The target, a CdiI immunity protein domain-containing protein from Actinomycetes: MIRDQVREFVRLGCPLPSEQDNSEEGDEAFDEMERALHAIEKPVTDEEARLLVTCFGDDDCFGLAWTLLHLVESAPSPVVTSRPADDANTWISRLWMRYQNSLAG

The starting nanobody: QVQLQESGGGLVQAGGSLRLSCAASGRTASKIEIGWFRQAPGKEREFVTAISASAGTTNYADSVKGRFTISRDNAKNTAYLQMNSLKPEDTAVYYCAGIRDLLNAEPSNAAYWGQGTQVTVSS

Here is the predicted structure of the unmutated complex.
């Protein structure tokens, strides 16, 4: 099941915008997307995590990519379970490395 | 890049109040999440509170809930920390920070730091 708050964020902010976007109209859209992301309560379901993991952009998105990463990691099962390609999105590679590190501990 | 400037620190008696300000400047100042951290002598820097760019989400450390209030004025790109019912234990250097993931309150999640402002609460 995918909750309404997750669907709303995906509608507004998938993928997350780049830090290089700086229009005034972008500010209002950014704020709406930010509120939608923060409205998602942890933990997310495995189905929600599989959707959310597709929403990473190219950079930190002013810290919101870290919020998204922590949401994905709150799911009962890891989403990234095999080593990504060398040219994978940095955030997918980061999810992989953080999962590997959690097994070592 | 974003720059942060704190102000409003000082000496106050226990039970008193102070209001700290954090002025953010730079092209993307309206989109950063702003937090306050503090460091007492001999202790590690600790999370106090944070507010989202839209001001729609806040986070407070348990030790300050009910006494401290964070707000921001996005027309001025300035965050405020209202500190009420101050205790000697609140004595510290208070740092404003641009943070990553305001819901994960770790100093390692700060991307930018201000220079700090001293708050001293006398008994």
């Amino acid at each position: 099941m995918i909750r309404d708050q997750v669907r709303e964020f995906v509608r507004l902010g998938c993928p997350l915008p780049s830090e290089q976007d700086n229009s005034e109209e972008g500010d209002e859209a950014f704020d709406e997307m930010e509120r939608a992301l923060h409205a998602i309560e942890k933990p997310v379901t495995d189905e929600e995590a599989r959707l959310l993991v597709t929403c990473f952009g190219d950079d930190d998105c002013f810290g919101l990519a870290w919020t998204l990463l922590h949401l994905v990691e709150s799911a009962p099962s890891p989403v990234v379970t095999s080593r990504p390609a060398d040219d994978a999105n940095t955030w997918i590679s980061r999810l992989w490395m953080r999962y590997q590190n959690s097994l070592a501990g | 890049q974003v720059q942060l400037q704190e102000s409003g620190g000082g000496l106050v008696q226990a039970g008193g109040s102070l209001r700290l300000s954090c002025a953010a400047s730079g092209r993307t100042a309206s989109k950063i999440e702003i937090g306050w951290f503090r460091q007492a002598p001999g202790k590690e820097r600790e999370f106090v509170t944070a507010i989202s760019a839209s001001a729609g989400t806040t986070n407070y450390a348990d030790s300050v809930k009910g006494r401290f209030t964070i707000s921001r004025d996005n027309a001025k790109n300035t965050a405020y920390l209202q500190m009420n019912s101050l205790k000697p234990e609140d004595t510290a250097v208070y740092y404003c920070a641009g943070i990553r993931d305001l819901l994960n309150a770790e100093p390692s999640n700060a991307a930018y730091w201000g220079q700090g402002t001293q708050v001293t609460v006398s008994s």

The site is mostly helical. It offers acidic side chains (Asp27, Asp31, Glu34), aromatic rings (Phe30, Phe62, Trp66) and histidines (His38, His70), and the nanobody meets it with all three binding loops, CDR1 to CDR3. Residues are numbered sequentially along each chain, not by an antibody scheme.

Every structure and binding change here is a computational prediction rather than a measurement. Each mutant is built from, and compared with, the best design so far: the parent.

True or false: the Asp101→Gln, Asn104→Lys mutant binds less tightly than the parent.

Prediction: True, far less tightly. In the parent, both CDR3 residues hydrogen-bond to the target's His70, and Asp101 also bonds to target Thr67 and rests against Trp66. The mutant has no reliable modelled position on the target, and neither mutation can be blamed separately.

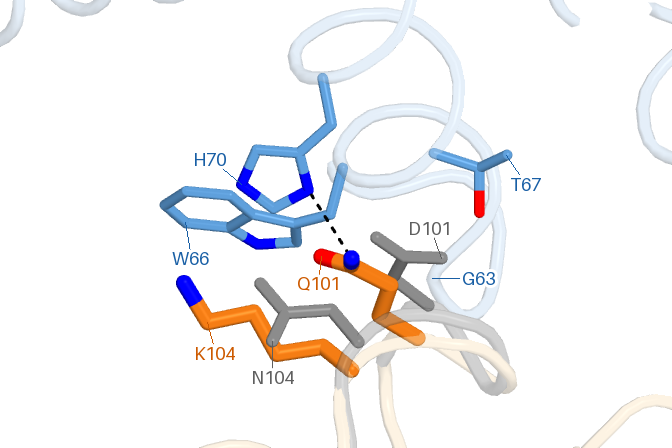
Asp101→Gln and Asn104→Lys near target Trp66, Thr67 and His70, with old side chains gray, new ones orange and target residues blue. The close-ups each come from a single predicted structure, whose polar contacts are dashed; some don't hold up in repeat predictions, and the text doesn't count them.

What's the verdict on Asp101→Glu with Leu102→Phe?

Prediction: Unfavourable, with much weaker binding. Glutamate keeps the charge at 101 but reaches farther, while phenylalanine enlarges a side chain that lay against the target's His38. No convincing complex forms in the model, so keeping the charge is not enough for this pair.

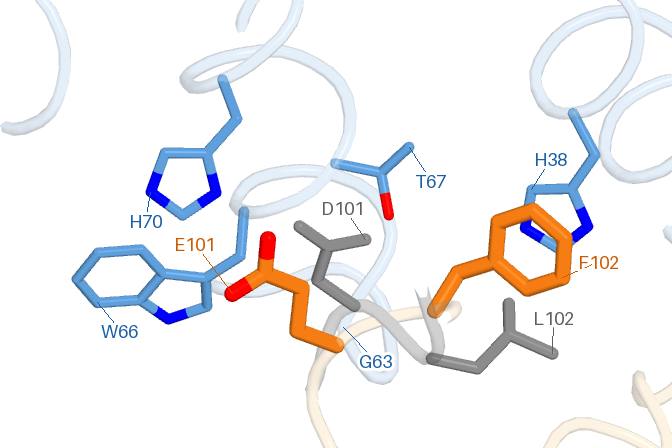
Asp101→Glu and Leu102→Phe beside target His38, Trp66, Thr67 and His70.

Does the Lys31→Phe, Ala53→His mutant still hold onto the target as well as before?

Prediction: No, it holds on far less well. Lys31 in CDR1 had formed a salt bridge with target Asp27 while lying against Phe30 and Phe62. Ala53 in CDR2 had made a backbone hydrogen bond to target Glu34. Lost charge or added bulk could be responsible, but the mutant's placement is too uncertain to tell.

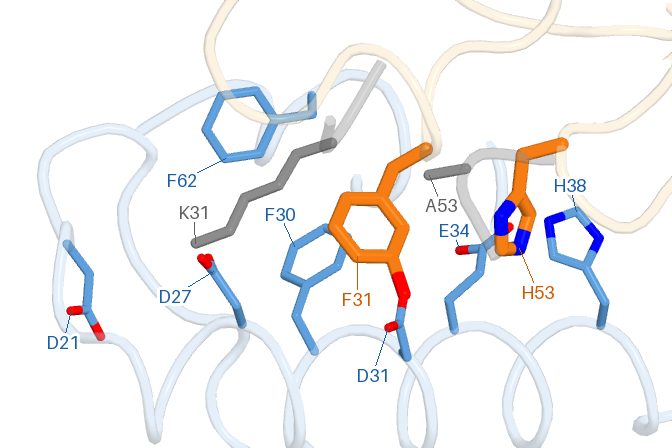
Lys31→Phe and Ala53→His with target Asp27, Phe30, Glu34 and Phe62.

What verdict would you give Asp101→Tyr plus Asn104→Arg?

Prediction: Unfavourable; binding drops sharply. Large side chains replace the compact pair that hydrogen-bonded to the target's His70, and no dependable pose remains. This stretch of CDR3 may need short polar groups.

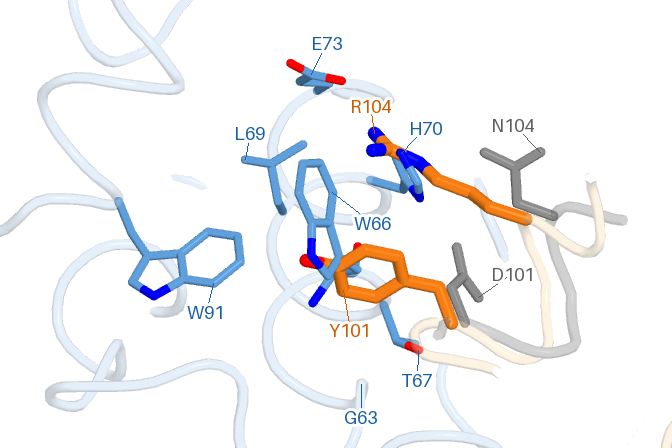
Asp101→Tyr and Asn104→Arg laid onto the parent's pose, near target Trp66, Thr67, His70 and Glu73.

Where does the Arg27→Ile, Lys31→Phe mutant stand relative to the parent?

Prediction: Far behind. The binder's Arg27 only grazed target Asn22, whereas Lys31 paired with target Asp27. Removing two positive charges beside an acidic surface is plausibly costly, though there is no trustworthy pose to inspect.

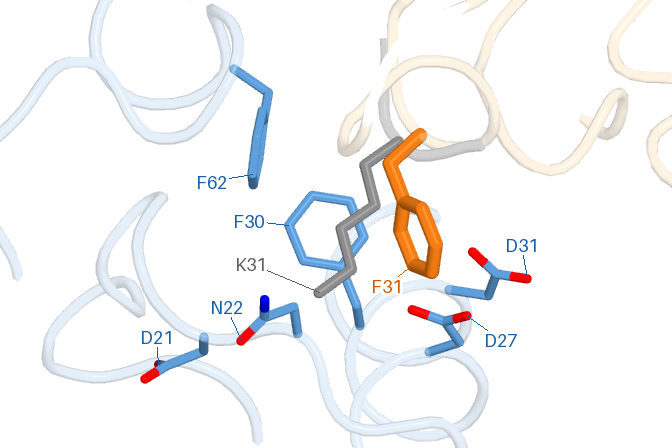
Lys31→Phe laid onto the parent's pose, with target Asp27, Phe30 and Phe62.

Following Ile99→Val and Ala105→Gly, how does the binder compare with the parent?

Prediction: It binds comparably. Either residue at 99 just brushes the target's Phe62, and neither at 105 makes lasting contact. Trimming these CDR3 side chains seems to matter little, and the starting design remains the parent.

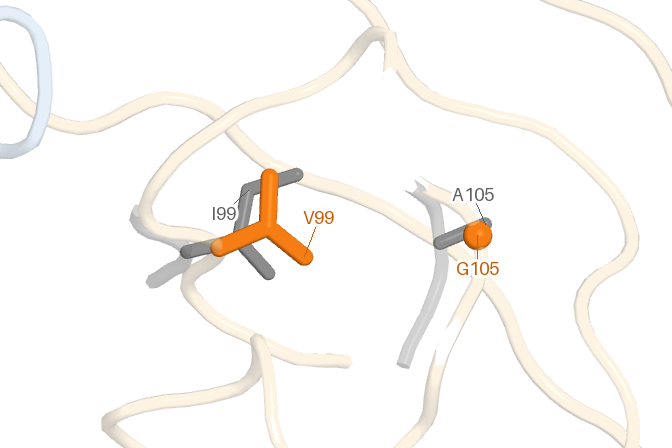
Ile99→Val and Ala105→Gly, with no target residue close enough to draw.

True or false: the Ser54→Asp, Asp101→Pro mutant binds less tightly than the parent.

Prediction: True, by a wide margin. Ser54 in CDR2 had hydrogen-bonded to target Glu34 and touched Asp31, so an acid here risks repulsion. Proline at 101 constrains the backbone and lacks the carboxylate that faced target Thr67 and His70. Either could explain why the mutant finds no clear pose.

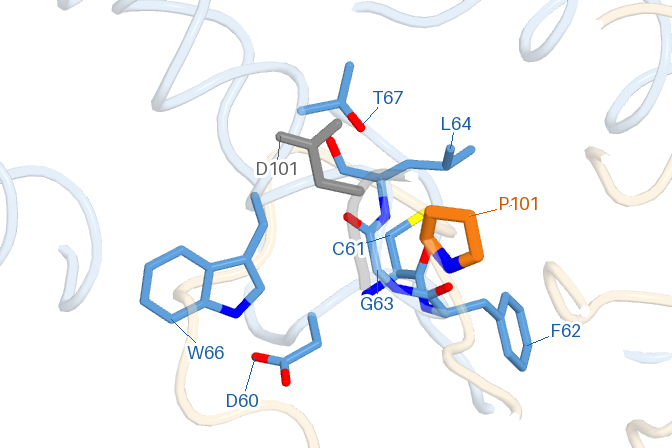
Asp101→Pro laid onto the parent's pose, near target Gly63, Trp66 and Thr67.

What's the verdict on Ser30→Leu?

Prediction: Unfavourable, with weaker binding. This CDR1 serine only skimmed the target's Asp27, and leucine makes no steady contact. The contacts explain little, though a greasy side chain may be ill suited to such acidic surroundings.

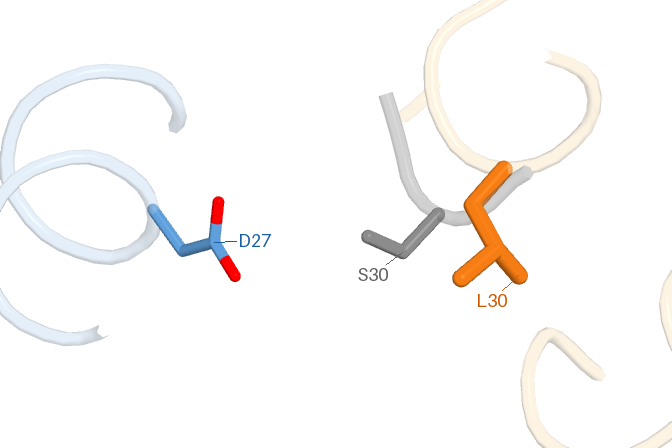
Ser30→Leu beside target Asp27.

Does the Lys31→Leu mutant hold on as well as the parent?

Prediction: No, far less well. Leucine could in principle cover the target's Phe30 and Phe62, but it cannot replace the salt bridge to Asp27, and the complex no longer has a reliable arrangement. This lone mutation suggests that position 31 needs its positive charge.

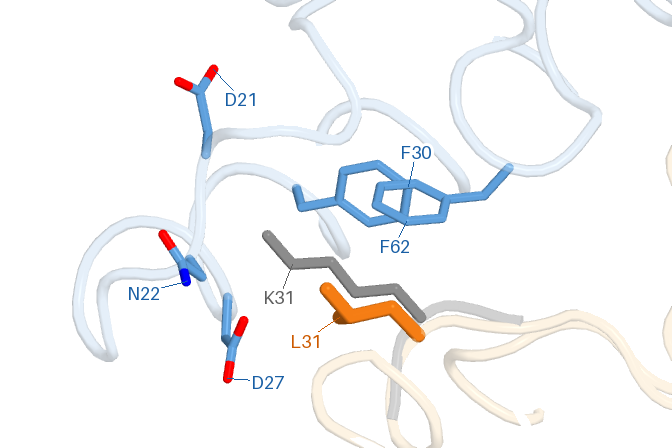
Lys31→Leu laid onto the parent's pose, with target Asp27, Phe30 and Phe62.

What verdict would you give Glu33→Tyr with Leu102→Ile?

Prediction: Favourable; binding goes up. Glu33 in CDR1 had hydrogen-bonded to target His38, but sat near the like charge of Glu34. Tyrosine hydrogen-bonds to both and packs against them and the target's Gly63 and Leu64. Ile102 gives up leucine's contact with His38.

The pose also shifts: the binder's Ser52 loses its bond to target Glu34, and Ser54 moves from target Asp31 to Arg35. Replacing repulsion with packing is the likely benefit, although the tyrosine is not tested alone. Both mutations pass into the new parent.

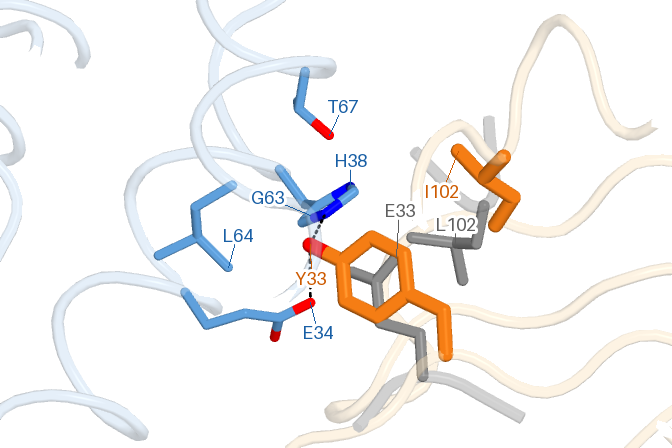
Glu33→Tyr and Leu102→Ile with target Glu34, His38, Gly63 and Leu64.

Where does the Lys31→Glu, Leu103→Gly mutant stand relative to this parent?

Prediction: Far behind. An acid replaces the salt-bridge partner of target Asp27, while glycine removes a CDR3 side chain that leaned on target His70. The mutant cannot be placed with confidence. Charge repulsion fits the earlier results at 31, but the glycine may contribute.

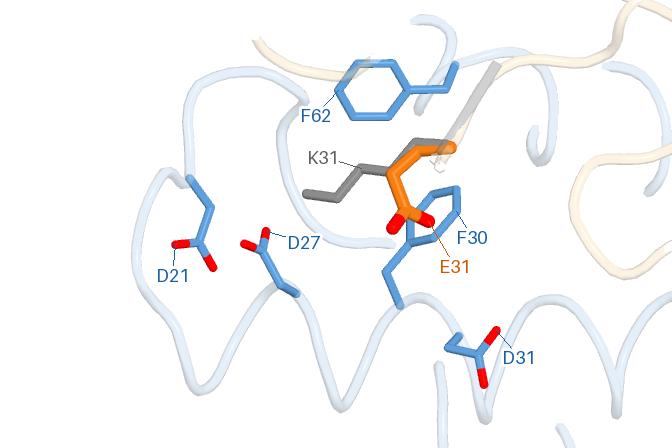
Lys31→Glu laid onto the parent's pose, near target Asp27, Phe30, Asp31 and Phe62.

Following Leu103→Glu, how does the binder compare with the parent?

Prediction: It binds comparably. Glutamate still lies against target His70 and adds a salt bridge to Lys42. Elsewhere, the binder's Ser52 regains its bond to target Glu34, but Tyr33, Ser52 and Ala53 each lose some packing. The gains and losses may cancel, and the mutation is not kept.

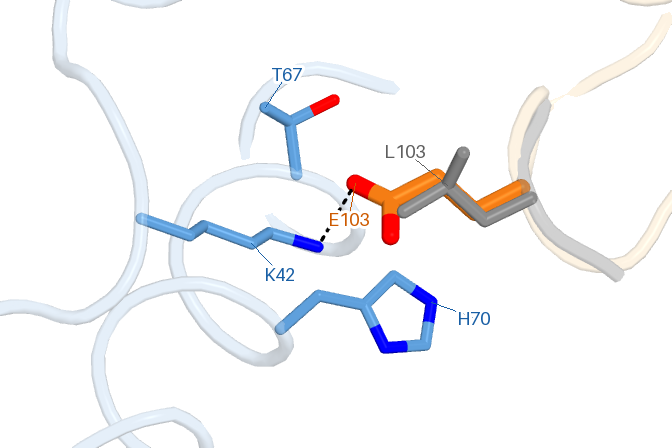
Leu103→Glu with target Lys42, Thr67 and His70.

True or false: the Ser30→Arg mutant binds less tightly than the parent.

Prediction: False; it binds more tightly. Serine makes no lasting contact in this parent, whereas arginine forms salt bridges with the target's Asp27 and Asp31. The binder's Lys31 gains a bridge to target Glu24, and Ser52 bonds to target Glu34, though Lys31 and Tyr33 shed some packing. Given leucine's result here, charge and reach probably count for more than bulk. This mutant becomes the parent.

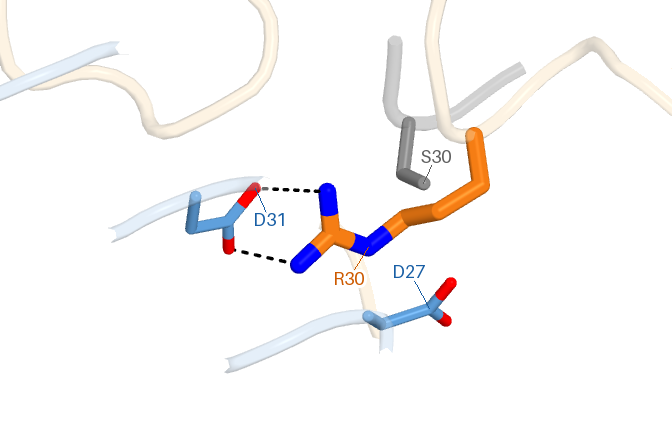
Ser30→Arg beside target Asp27 and Asp31.

What's the verdict on Ser52→Arg with Arg100→Asn?

Prediction: Unfavourable, with much weaker binding. The small Ser52 had hydrogen-bonded to target Glu34, and Arg100 in CDR3 had formed salt bridges with target Glu19 and Asp60. No credible pose emerges. Crowding at 52, lost charge at 100 or both could be the cause.

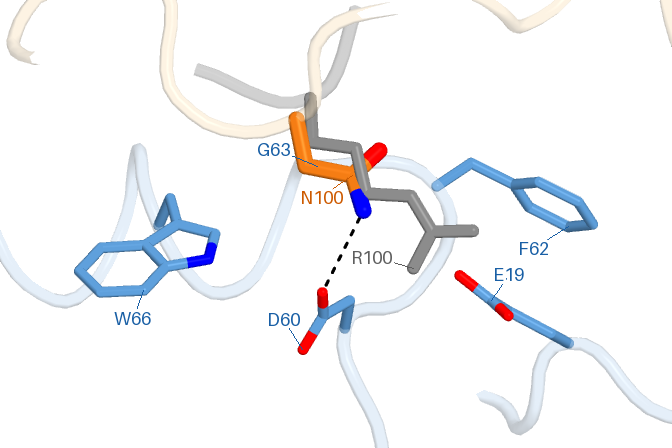
Arg100→Asn with target Glu19, Asp60, Phe62 and Gly63.

Does the Ser54→Asn mutant still hold on as well as before?

Prediction: No, it holds on far less well. Asparagine keeps the backbone bond to target Glu34 and packs against that residue, but loses serine's side-chain bond and its contact with target Asp31. The binder's Ser52 also lets go of Glu34, and Lys31 of target Glu24, while Thr57 gains a bond to target His38. A larger polar group may unsettle this network, though the contacts hardly account for so large a drop.

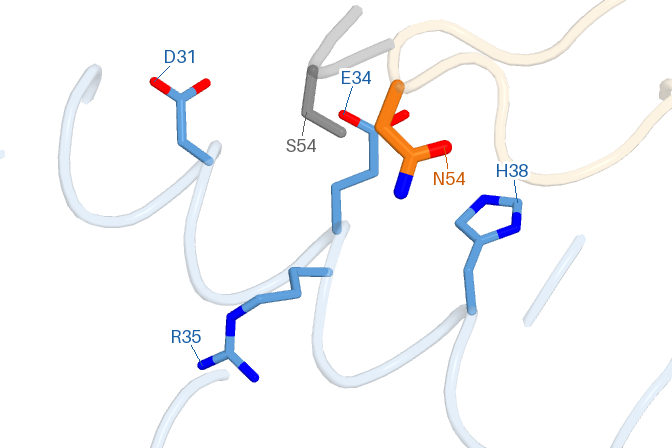
Ser54→Asn with target Asp31, Glu34, Arg35 and His38.

What verdict would you give Thr57→Ala?

Prediction: Unfavourable; binding goes down. This CDR2 position touches the target's His38 with either side chain. The binder's Tyr33 gains packing there, while Lys31 loses its bridge to target Glu24. Alanine may cover the histidine less well, but the contacts offer no clear explanation.

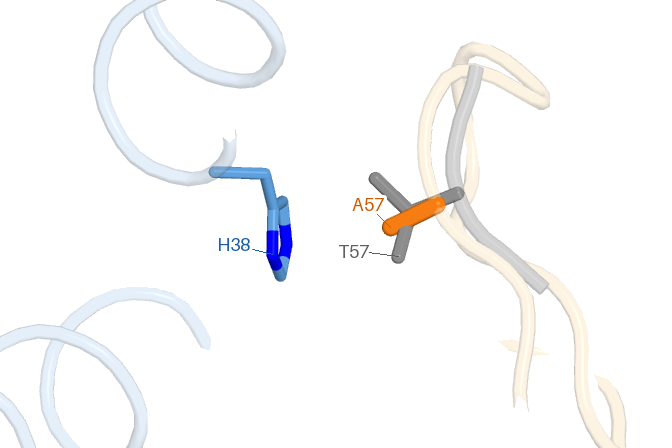
Thr57→Ala beside target His38.

Where does the Lys31→Arg, Ser54→Val mutant stand relative to the parent?

Prediction: Ahead. Arg31 preserves the salt bridge to target Asp27 and the packing against Phe30 and Phe62. It gives up target Glu24, but reaches Asn22 and hydrogen-bonds to the backbone of Ser23. Val54 lacks serine's hydroxyl, yet keeps the backbone bond to target Glu34 and nestles against Asp31, Glu34 and Arg35, whose carbon atoms can support a small nonpolar group. The two contributions cannot be separated, and both mutations are kept.

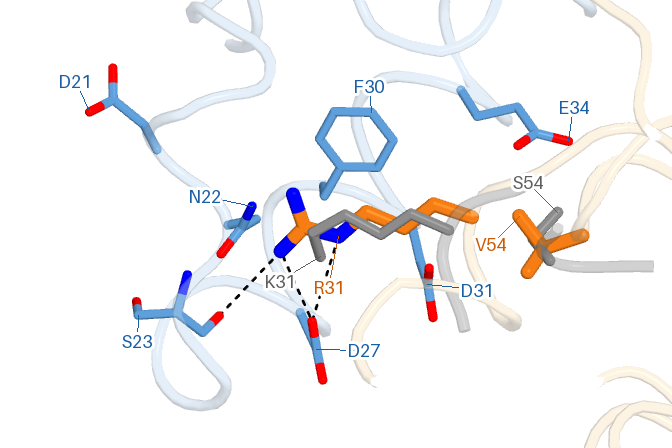
Lys31→Arg and Ser54→Val with target Asn22, Ser23, Asp27, Phe30, Asp31, Glu34 and Phe62.

That mutant is the best design overall, predicted to bind far better than the start. It carries Ser30→Arg, Lys31→Arg, Glu33→Tyr, Ser54→Val and Leu102→Ile.

Its sequence: QVQLQESGGGLVQAGGSLRLSCAASGRTARRIYIGWFRQAPGKEREFVTAISAVAGTTNYADSVKGRFTISRDNAKNTAYLQMNSLKPEDTAVYYCAGIRDILNAEPSNAAYWGQGTQVTVSS

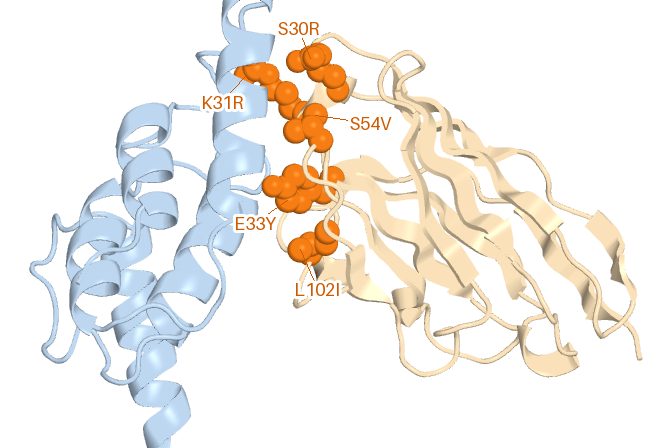
The whole final complex, target pale blue and binder pale orange, with side chains that differ from the start as orange spheres.

Against this target, the predictions favour a positively charged CDR1. Long basic side chains at binder positions 30 and 31 meet the target's Asp27 and Asp31, with position 31 also covering target Phe30 and Phe62. Leucine at either position weakens predicted binding. At 33, the favoured design has a neutral, hydrogen-bonding aromatic in place of an acid facing target Glu34.

In CDR2, they favour compact residues around the target's Glu34 and His38: serine at 52, alanine at 53, serine or valine at 54, and threonine at 57. Asparagine at 54 and alanine at 57 are best avoided.

In CDR3, they favour keeping Arg100 beside target Glu19 and Asp60, and Asp101 beside target Trp66 and His70. Every mutant that replaces either fares far worse, though always with a second mutation present. Binder positions 99, 103 and 105 appear more forgiving, and an extra salt bridge at 103 brings no predicted gain.